Interviewer: What surface does this nanobody cover on its target, the ATP-dependent Clp protease adaptor ClpS from Canibacter zhoujuaniae?

The target sequence is: MSGAAGKQWQVVMHNCPVLVYGYVFSVLLELTEFTRKEITGFVNEAHNFGSCELYTGDKEQAWLLAERLHGYGIIATLQELP

The starting nanobody is: QVQLQESGGGLVQAGGSLRLSCATSTHISSNYIMAWFRQAPGKEREFVAVLSVGKGRTDYANSVKNRFTISRDNAKNTVYLQMNSLKPEDTAVYYCAAVRSVFLSRKPSKYNNWGQGTQVTVSS

Folding the sequences together gives this model.
């Protein structure tokens, strides 16, 4: 059933100055199947460049990721790629 | 595209044990999840167990919890399903599946790589 081509969706996590590094790390570790190495990279990128691309893929995964992050106060945007 | 090959199925008496193996054609990256599903004749494919390759986090169907264990051997590119205390209700074709995913999933529709299946028959 899955495997039909669809539009790609992107989740971008934005740096939030009031959130400590350890909190964001712990949330990503709890909520996702990302490894510790991947999460370290994401959090460092957001800190250094203001944001990072966490995920590009199907709409359901992207939407769920953004929704869960919002529930923990982490700033994330969701957009459809052209 | 990852190719998957199941093995280890067979005939076993109720109460017995089997270990299924799912060999992958190549090394599976940490952003994959791998799962076992099963299908009895006339029924829809049913979730059994799932494992995240990177973290090793697992989830199980309630019907197999505490009897079945999914595990992985990094050195052999192989995922296993240890099945203990088998019941006639466990009789089915068992399929290995894989997909790149941020989340564990119990839904067959989320998986885009499937093995051909191995028959498990549990006699009473």
């Amino acid at each position: 059933m899955s495997g039909a081509a669809g539009k790609q969706w992107q989740v971008v996590m934005h740096n939030c100055p009031v959130l400590v590094y350890g909190y964001v790390f712990s949330v990503l570790l709890e909520l996702t199947e990302f490894t510790r190495k991947e999460i370290t990279g994401f959090v460092n990128e957001a800190h250094n460049f203001g944001s990072c691309e966490l995920y590009t893929g199907d709409k359901e995964q992207a939407w769920l990721l953004a929704e869960r992050l919002h529930g923990y106060g982490i700033i994330a945007t969701l957009q459809e790629l052209p | 595209q990852v190719q998957l090959q199941e093995s280890g199925g067979g005939l076993v008496q109720a109460g017995g044990s089997l270990r299924l193996s799912c060999a992958t054609s190549t090394h599976i990256s940490s952003n994959y999840i791998m799962a076992w599903f099963r299908q009895a004749p006339g029924k829809e494919r049913e979730f059994v167990a799932v494992l995240s390759v990177g973290k090793g986090r697992t989830d199980y169907a309630n019907s197999v919890k505490n009897r079945f264990t999914i595990s992985r051997d990094n050195a052999k590119n192989t995922v296993y399903l240890q099945m203990n205390s088998l019941k006639p209700e466990d009789t089915a074709v068992y399929y290995c599946a894989a997909v790149r995913s941020v989340f564990l999933s119990r839904k067959p529709s989320k998986y885009n790589n499937w093995g051909q299946g191995t028959q498990v028959t549990v006699s009473s």

Designer: It covers parts of two helices, an adjoining loop and a strand, a surface that mixes leucines with acidic side chains. All structures and binding outcomes here are computed, not measured. Numbering runs sequentially along each chain, without an antibody scheme. Each design is made from, and compared with, the best so far, called the template.

Interviewer: What happens with serine 52 to aspartate, in the binder's CDR2 loop?

Designer: Ser52 rests against target Glu33 and hydrogen-bonds to it. The mutation is predicted to be strongly deleterious, and no reliable binding pose emerges. Aspartate probably places a repelling negative charge beside the glutamate.

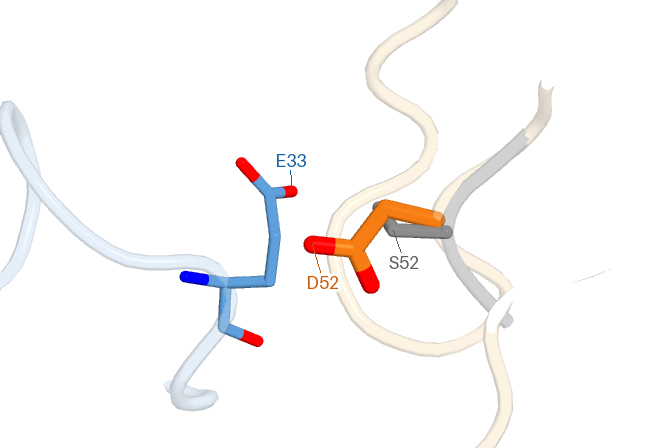
Serine 52 to aspartate near target Glu33, with the old side chain gray, the new one orange and the target blue. Throughout, dashed lines are the polar contacts of just the one model drawn; the description keeps to bonds found in a majority of the models.

Interviewer: And arginine 57 to proline, in the same loop?

Designer: Arg57 forms a salt bridge with target Glu33 and hydrogen-bonds to the target backbone at Leu29, Glu30 and Thr32. Proline is predicted to be strongly deleterious, leaving the binder's placement uncertain. It lacks both the charge and the hydrogen-bond donors, and it may also distort the backbone.

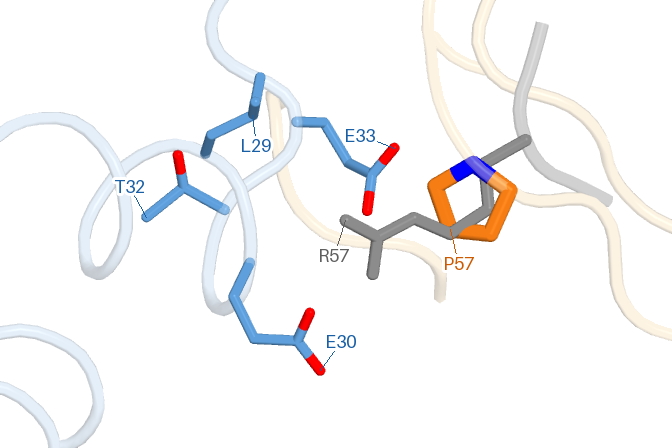
Arginine 57 to proline, with target Leu29, Glu30, Thr32 and Glu33.

Interviewer: What about serine 30 to tryptophan together with leucine 104 to asparagine?

Designer: Ser30, in CDR1, only grazes target Thr35 and Glu38, while Leu104, in CDR3, lies against target Glu33. The pair is predicted to be deleterious, with no dependable structure of the complex. Added bulk or lost packing could be responsible, but this design cannot separate them.

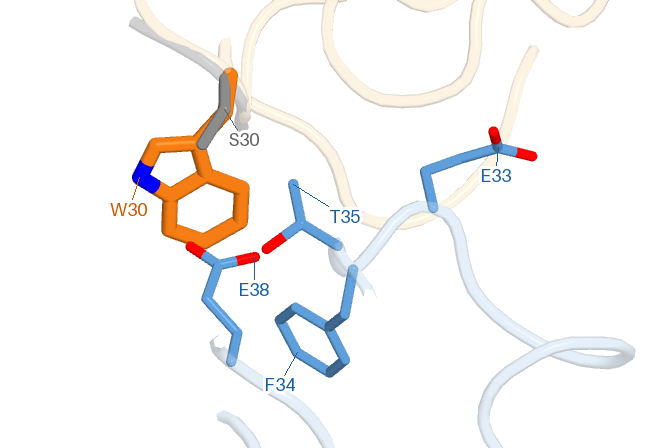
Serine 30 to tryptophan, beside target Glu33, Phe34, Thr35 and Glu38.

Interviewer: How does phenylalanine 103 to leucine fare?

Designer: Phe103 extends from CDR3 onto target Leu31, Leu64, Leu65 and Arg68. The prediction is strongly deleterious, and the pose is unresolved. Leucine is still hydrophobic, so the inference is that this patch needs the size and flat face of the ring.

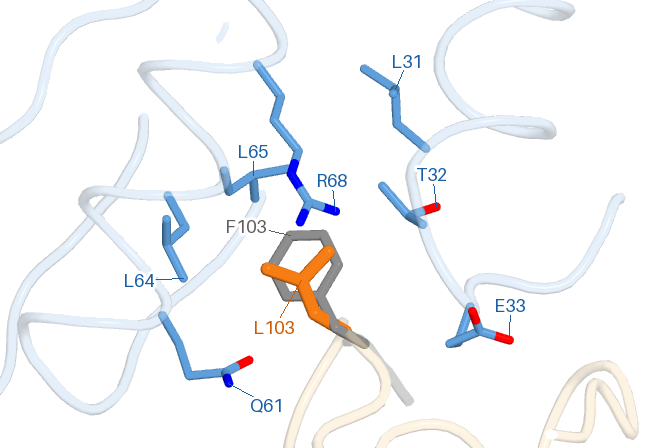
Phenylalanine 103 to leucine, among target Leu31, Leu64, Leu65 and Arg68.

Interviewer: What does leucine 104 to lysine do?

Designer: It replaces the side chain lying against target Glu33, and is predicted to be deleterious. No convincing pose supports a new salt bridge. The binder already has Lys55 and Arg57 around that glutamate, so another positive charge may not make up for the lost packing.

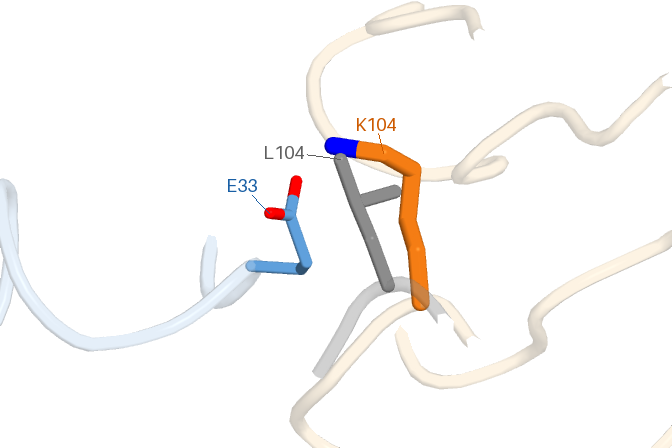
Leucine 104 to lysine, next to target Glu33.

Interviewer: And leucine 104 to proline?

Designer: The same contact with target Glu33 is at stake. This too is predicted to be deleterious, without a clear bound arrangement. Proline and lysine are very different, so the simplest shared explanation is that neither reproduces leucine's nonpolar shape.

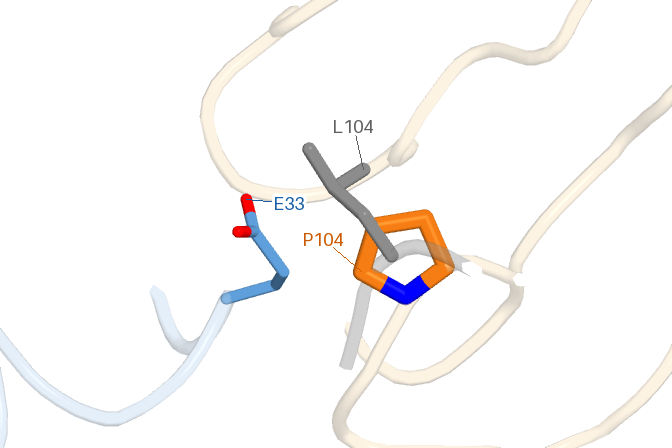
Leucine 104 to proline, with target Glu33.

Interviewer: What comes of valine 102 to tyrosine?

Designer: Val102, in CDR3, nestles against target Thr32, Phe34 and Tyr55. Its backbone hydrogen-bonds to target Gln61 and to the backbone of Glu33. Tyrosine is predicted to be deleterious, and the binder cannot be placed with confidence. The ring is probably too large for a site where the two backbones come so close.

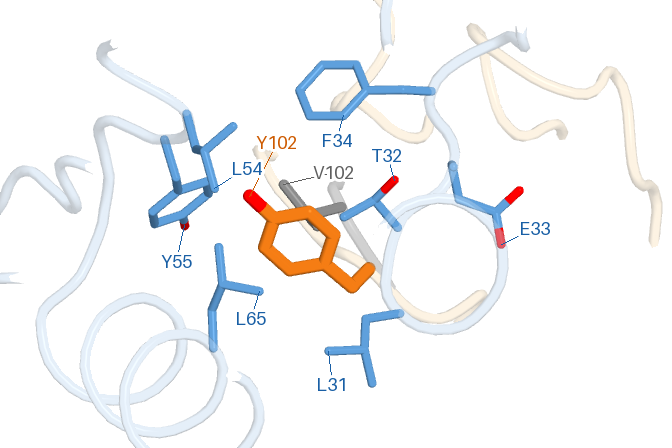
Valine 102 to tyrosine, near target Thr32, Glu33, Phe34 and Tyr55.

Interviewer: How about lysine 110 to glutamine?

Designer: Lys110, in CDR3, makes a salt bridge with target Glu60. The mutation is predicted to be beneficial, and this design becomes the template. Gln110 hydrogen-bonds to target Glu60 and Gln61, the backbone of binder Arg100 bonds to target Tyr55, and binder Ser101 settles against Gln61. In CDR2, Lys55 loses its packing against target Leu29, and Arg57 its bonds to the Leu29 and Glu30 backbone. An amide can both donate and accept hydrogen bonds, which may suit this polar edge better than a charge.

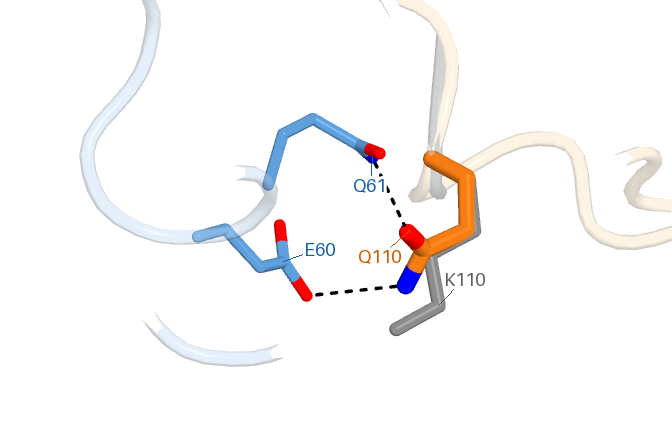
Lysine 110 to glutamine, beside target Glu60 and Gln61.

Interviewer: What happens with serine 101 to methionine?

Designer: Ser101 touches target Gln61 and hydrogen-bonds to it. Methionine is predicted to be beneficial and is carried forward. It keeps the packing without the hydrogen bond. Elsewhere, binder Asn31 replaces Ser30 in bonding to target Glu38, binder Ile33 meets target Glu33, and Lys55 bonds to the target's Phe34 backbone. The bonds from Arg100 to target Tyr55 and from Gln110 to Gln61 disappear. The longer side chain may cover Gln61 better, though the wider shifts could also matter.

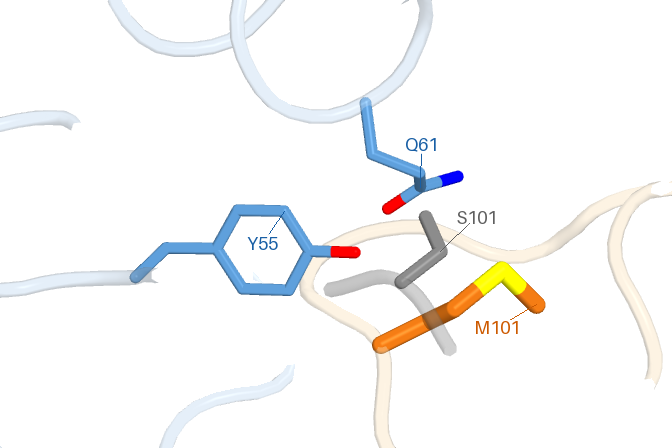
Serine 101 to methionine, with target Tyr55 and Gln61.

Interviewer: And lysine 55 to alanine, combined with serine 105 to glycine?

Designer: Binder Lys55 lies along target Glu33 and hydrogen-bonds to the backbone of Leu29, Thr32 and Phe34. Ser105, in CDR3, just brushes target Gln61. Together the mutations are predicted to be strongly deleterious, with no trustworthy pose. Losing the lysine's bonds is a plausible cause, but glycine could also loosen CDR3.

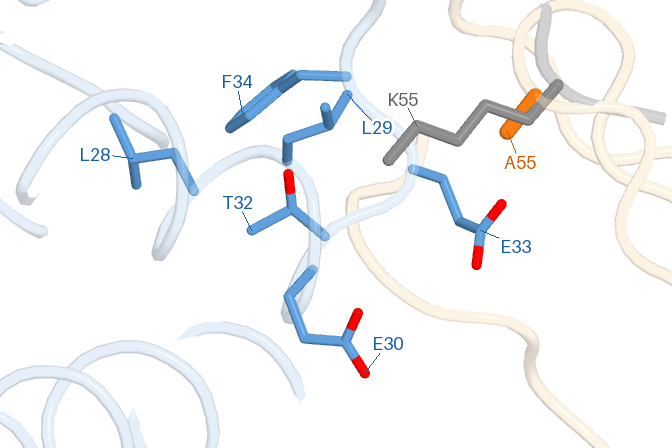
Lysine 55 to alanine, near target Leu29, Thr32, Glu33 and Phe34.

Interviewer: What about arginine 100 to histidine with leucine 104 to phenylalanine?

Designer: In this template Arg100 has only marginal contact with target Tyr55, and Leu104 still leans on target Glu33. The predicted effect is deleterious. Yet His100 hydrogen-bonds to target Glu38 and Phe104 keeps the Glu33 packing, so the contacts do not explain the result.

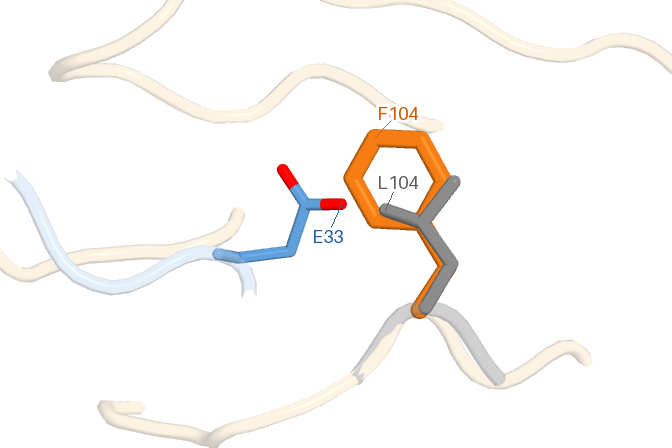
Leucine 104 to phenylalanine, beside target Glu33.

Interviewer: How does phenylalanine 103 to proline turn out?

Designer: Phe103 now contacts target Leu31, Thr32, Gln61, Leu64, Leu65 and Arg68, and its backbone hydrogen-bonds to Gln61. A strongly deleterious effect is predicted, and the complex is poorly defined. Proline would leave much of the leucine patch uncovered and might reshape the loop.

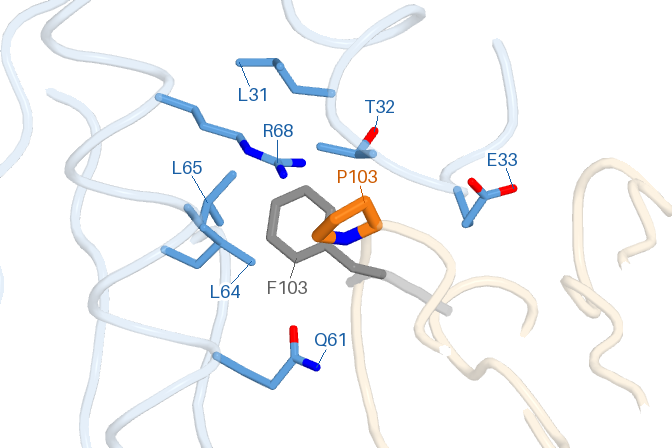
Phenylalanine 103 to proline, among target Leu31, Gln61, Leu64, Leu65 and Arg68.

Interviewer: And the binder's lysine 55 to tyrosine, on its own?

Designer: That lysine runs past target Glu33 to the backbone of Leu29, Thr32 and Phe34. Its replacement is predicted to be strongly deleterious, with no settled pose. Here the position is isolated. A flexible chain ending in an ammonium group can probably reach clustered carbonyl oxygens in a way a rigid ring cannot.

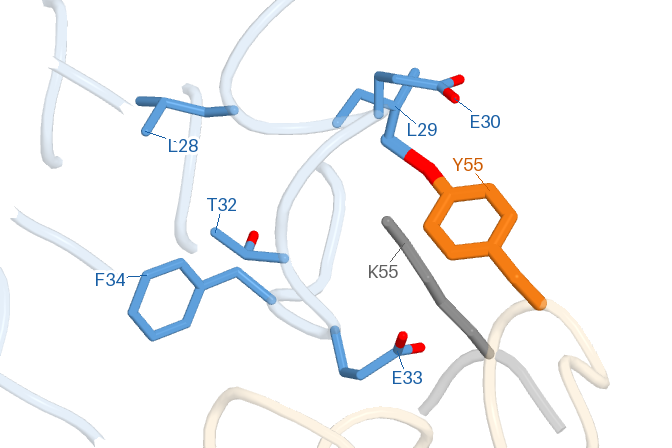
Lysine 55 to tyrosine, with target Leu29, Thr32, Glu33 and Phe34.

Interviewer: What does phenylalanine 103 to leucine do on the current template?

Designer: The ring covers the target's leucine patch along with Thr32, Gln61 and Arg68. Once again leucine is predicted to be strongly deleterious, and no reliable pose results. The mutations at binder positions 101 and 110 apparently do not relieve the need for the larger side chain.

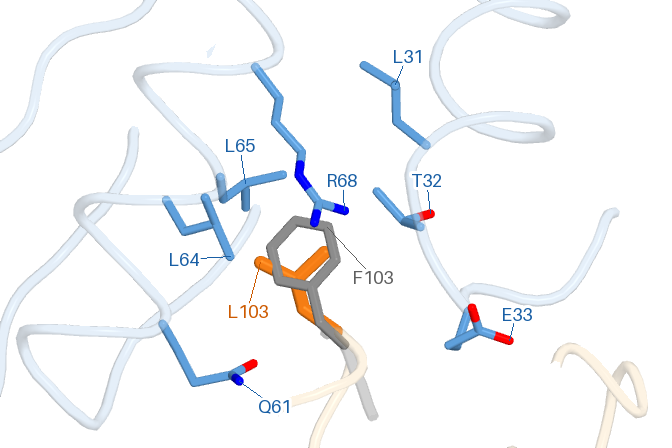
Phenylalanine 103 to leucine, near target Leu31, Thr32, Gln61, Leu64, Leu65 and Arg68.

Interviewer: And asparagine 31 to tyrosine alongside phenylalanine 103 to threonine?

Designer: Asn31, in CDR1, touches and hydrogen-bonds to target Glu38, while Phe103 occupies the leucine patch. This design is predicted to be strongly deleterious, its placement uncertain. Given the other substitutions at 103, losing the ring could be enough, although the tyrosine's share is unknown.

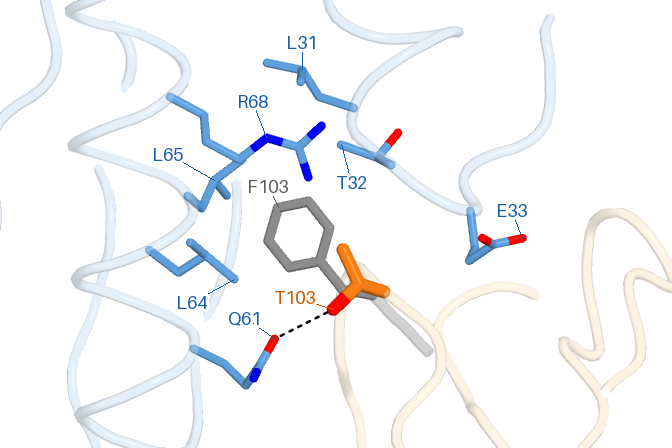
Phenylalanine 103 to threonine, with target Leu31, Leu64, Leu65 and Arg68.

Interviewer: What about asparagine 31 to aspartate alone?

Designer: This alters the amide that bonds to target Glu38, and it is predicted to be deleterious. Asp31 hardly contacts the glutamate, and binder Ser30 takes over the hydrogen bond. Since the shape is nearly unchanged, repulsion between like charges is the likely reason.

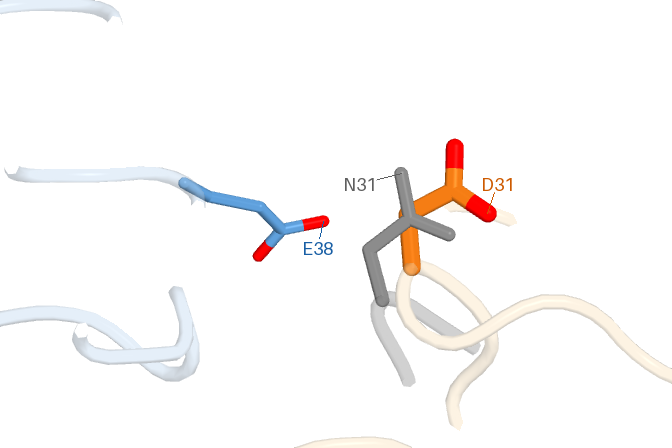
Asparagine 31 to aspartate, next to target Glu38.

Interviewer: How does glutamine 110 to asparagine fare?

Designer: Gln110 currently rests on target Asp58 and hydrogen-bonds to Asp58 and Glu60. Shortening it is predicted to be strongly deleterious. Asn110 only skims target Asp58 and Gln61, and binder Ile33 loses its packing against target Glu33. With one methylene fewer, the amide seems unable to reach its partners.

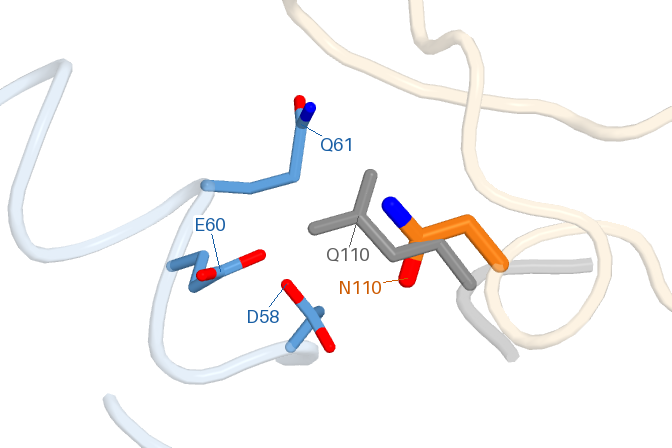
Glutamine 110 to asparagine, beside target Asp58, Glu60 and Gln61.

Interviewer: What happens with valine 99 to asparagine plus asparagine 112 to glycine?

Designer: Neither of these CDR3 residues has a persistent contact with the target. The pair is predicted to be strongly beneficial, and both enter the template. The new residues make no lasting target contact either. Hydrogen bonds return from binder Ser30 to target Glu38, from the Arg100 backbone to target Tyr55, and from Gln110 to target Gln61. Those from Asn31 to Glu38, Lys55 to the Phe34 backbone, and Gln110 to Asp58 are lost. This exchange does not clearly explain so large a gain. The base of CDR3 may adopt a more favorable shape, but neither mutation can be credited alone.

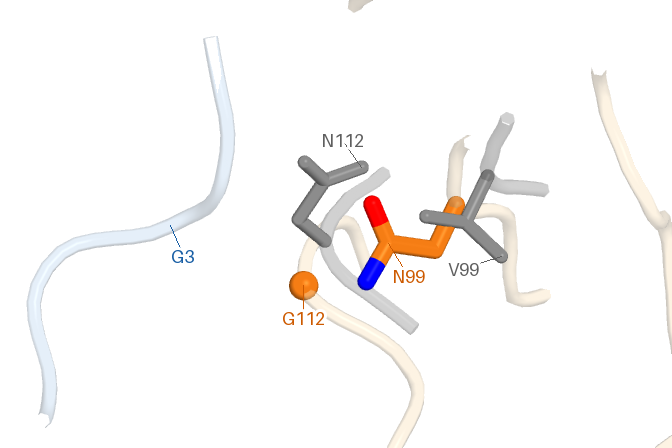
Valine 99 to asparagine and asparagine 112 to glycine, with target Gly3.

Interviewer: And serine 52 to methionine with arginine 57 to serine?

Designer: Both binder residues hold target Glu33, Ser52 by packing and a hydrogen bond, Arg57 by a salt bridge. The combination is predicted to be strongly deleterious, with no credible pose. It probably deprives the glutamate of polar partners, and methionine may crowd it, though the two effects cannot be separated.

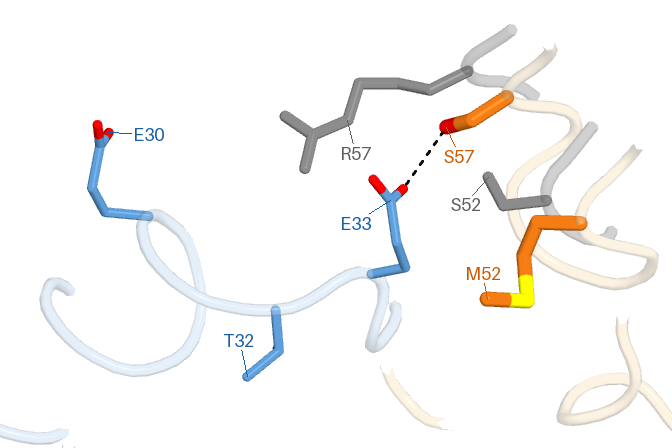
Serine 52 to methionine and arginine 57 to serine, near target Glu30, Thr32 and Glu33.

Interviewer: Which design is best overall?

Designer: The one carrying lysine 110 to glutamine, serine 101 to methionine, valine 99 to asparagine and asparagine 112 to glycine. Relative to the start, this set is predicted to be strongly beneficial, and its interface is modelled with confidence.

Its sequence is: QVQLQESGGGLVQAGGSLRLSCATSTHISSNYIMAWFRQAPGKEREFVAVLSVGKGRTDYANSVKNRFTISRDNAKNTVYLQMNSLKPEDTAVYYCAANRMVFLSRKPSQYGNWGQGTQVTVSS

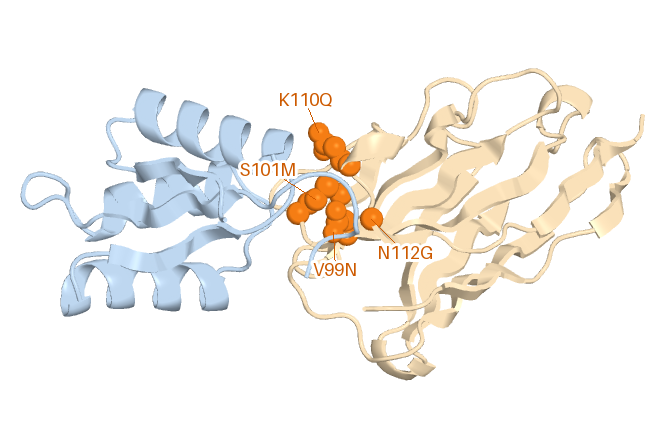
The whole final complex, with the target pale blue, the binder pale orange and the side chains that differ from the start as orange spheres.

Interviewer: So what does this target want from a binder?

Designer: The predictions favor a hydrophobic CDR3 tip, with phenylalanine at 103 over target Leu31, Leu64 and Leu65, a compact valine at 102 where the backbones pair, and leucine at 104. They also favor surrounding target Glu33 from CDR2, with a small hydroxyl at 52, arginine at 57 for the salt bridge, and lysine at 55 reaching the nearby target backbone.

At the edge, they prefer methionine at 101 against target Gln61, and a glutamine at 110 long enough to reach Asp58, Glu60 and Gln61. In the best design, binder Lys107 supplies a salt bridge to Glu60. Asn99 and Gly112 are favored as a pair, so residues that support the loop deserve attention too.

They argue against placing acidic side chains beside target Glu33 or Glu38, shrinking binder positions 103 or 110, putting a bulky ring at 55 or 102, and introducing proline at 57, 103 or 104.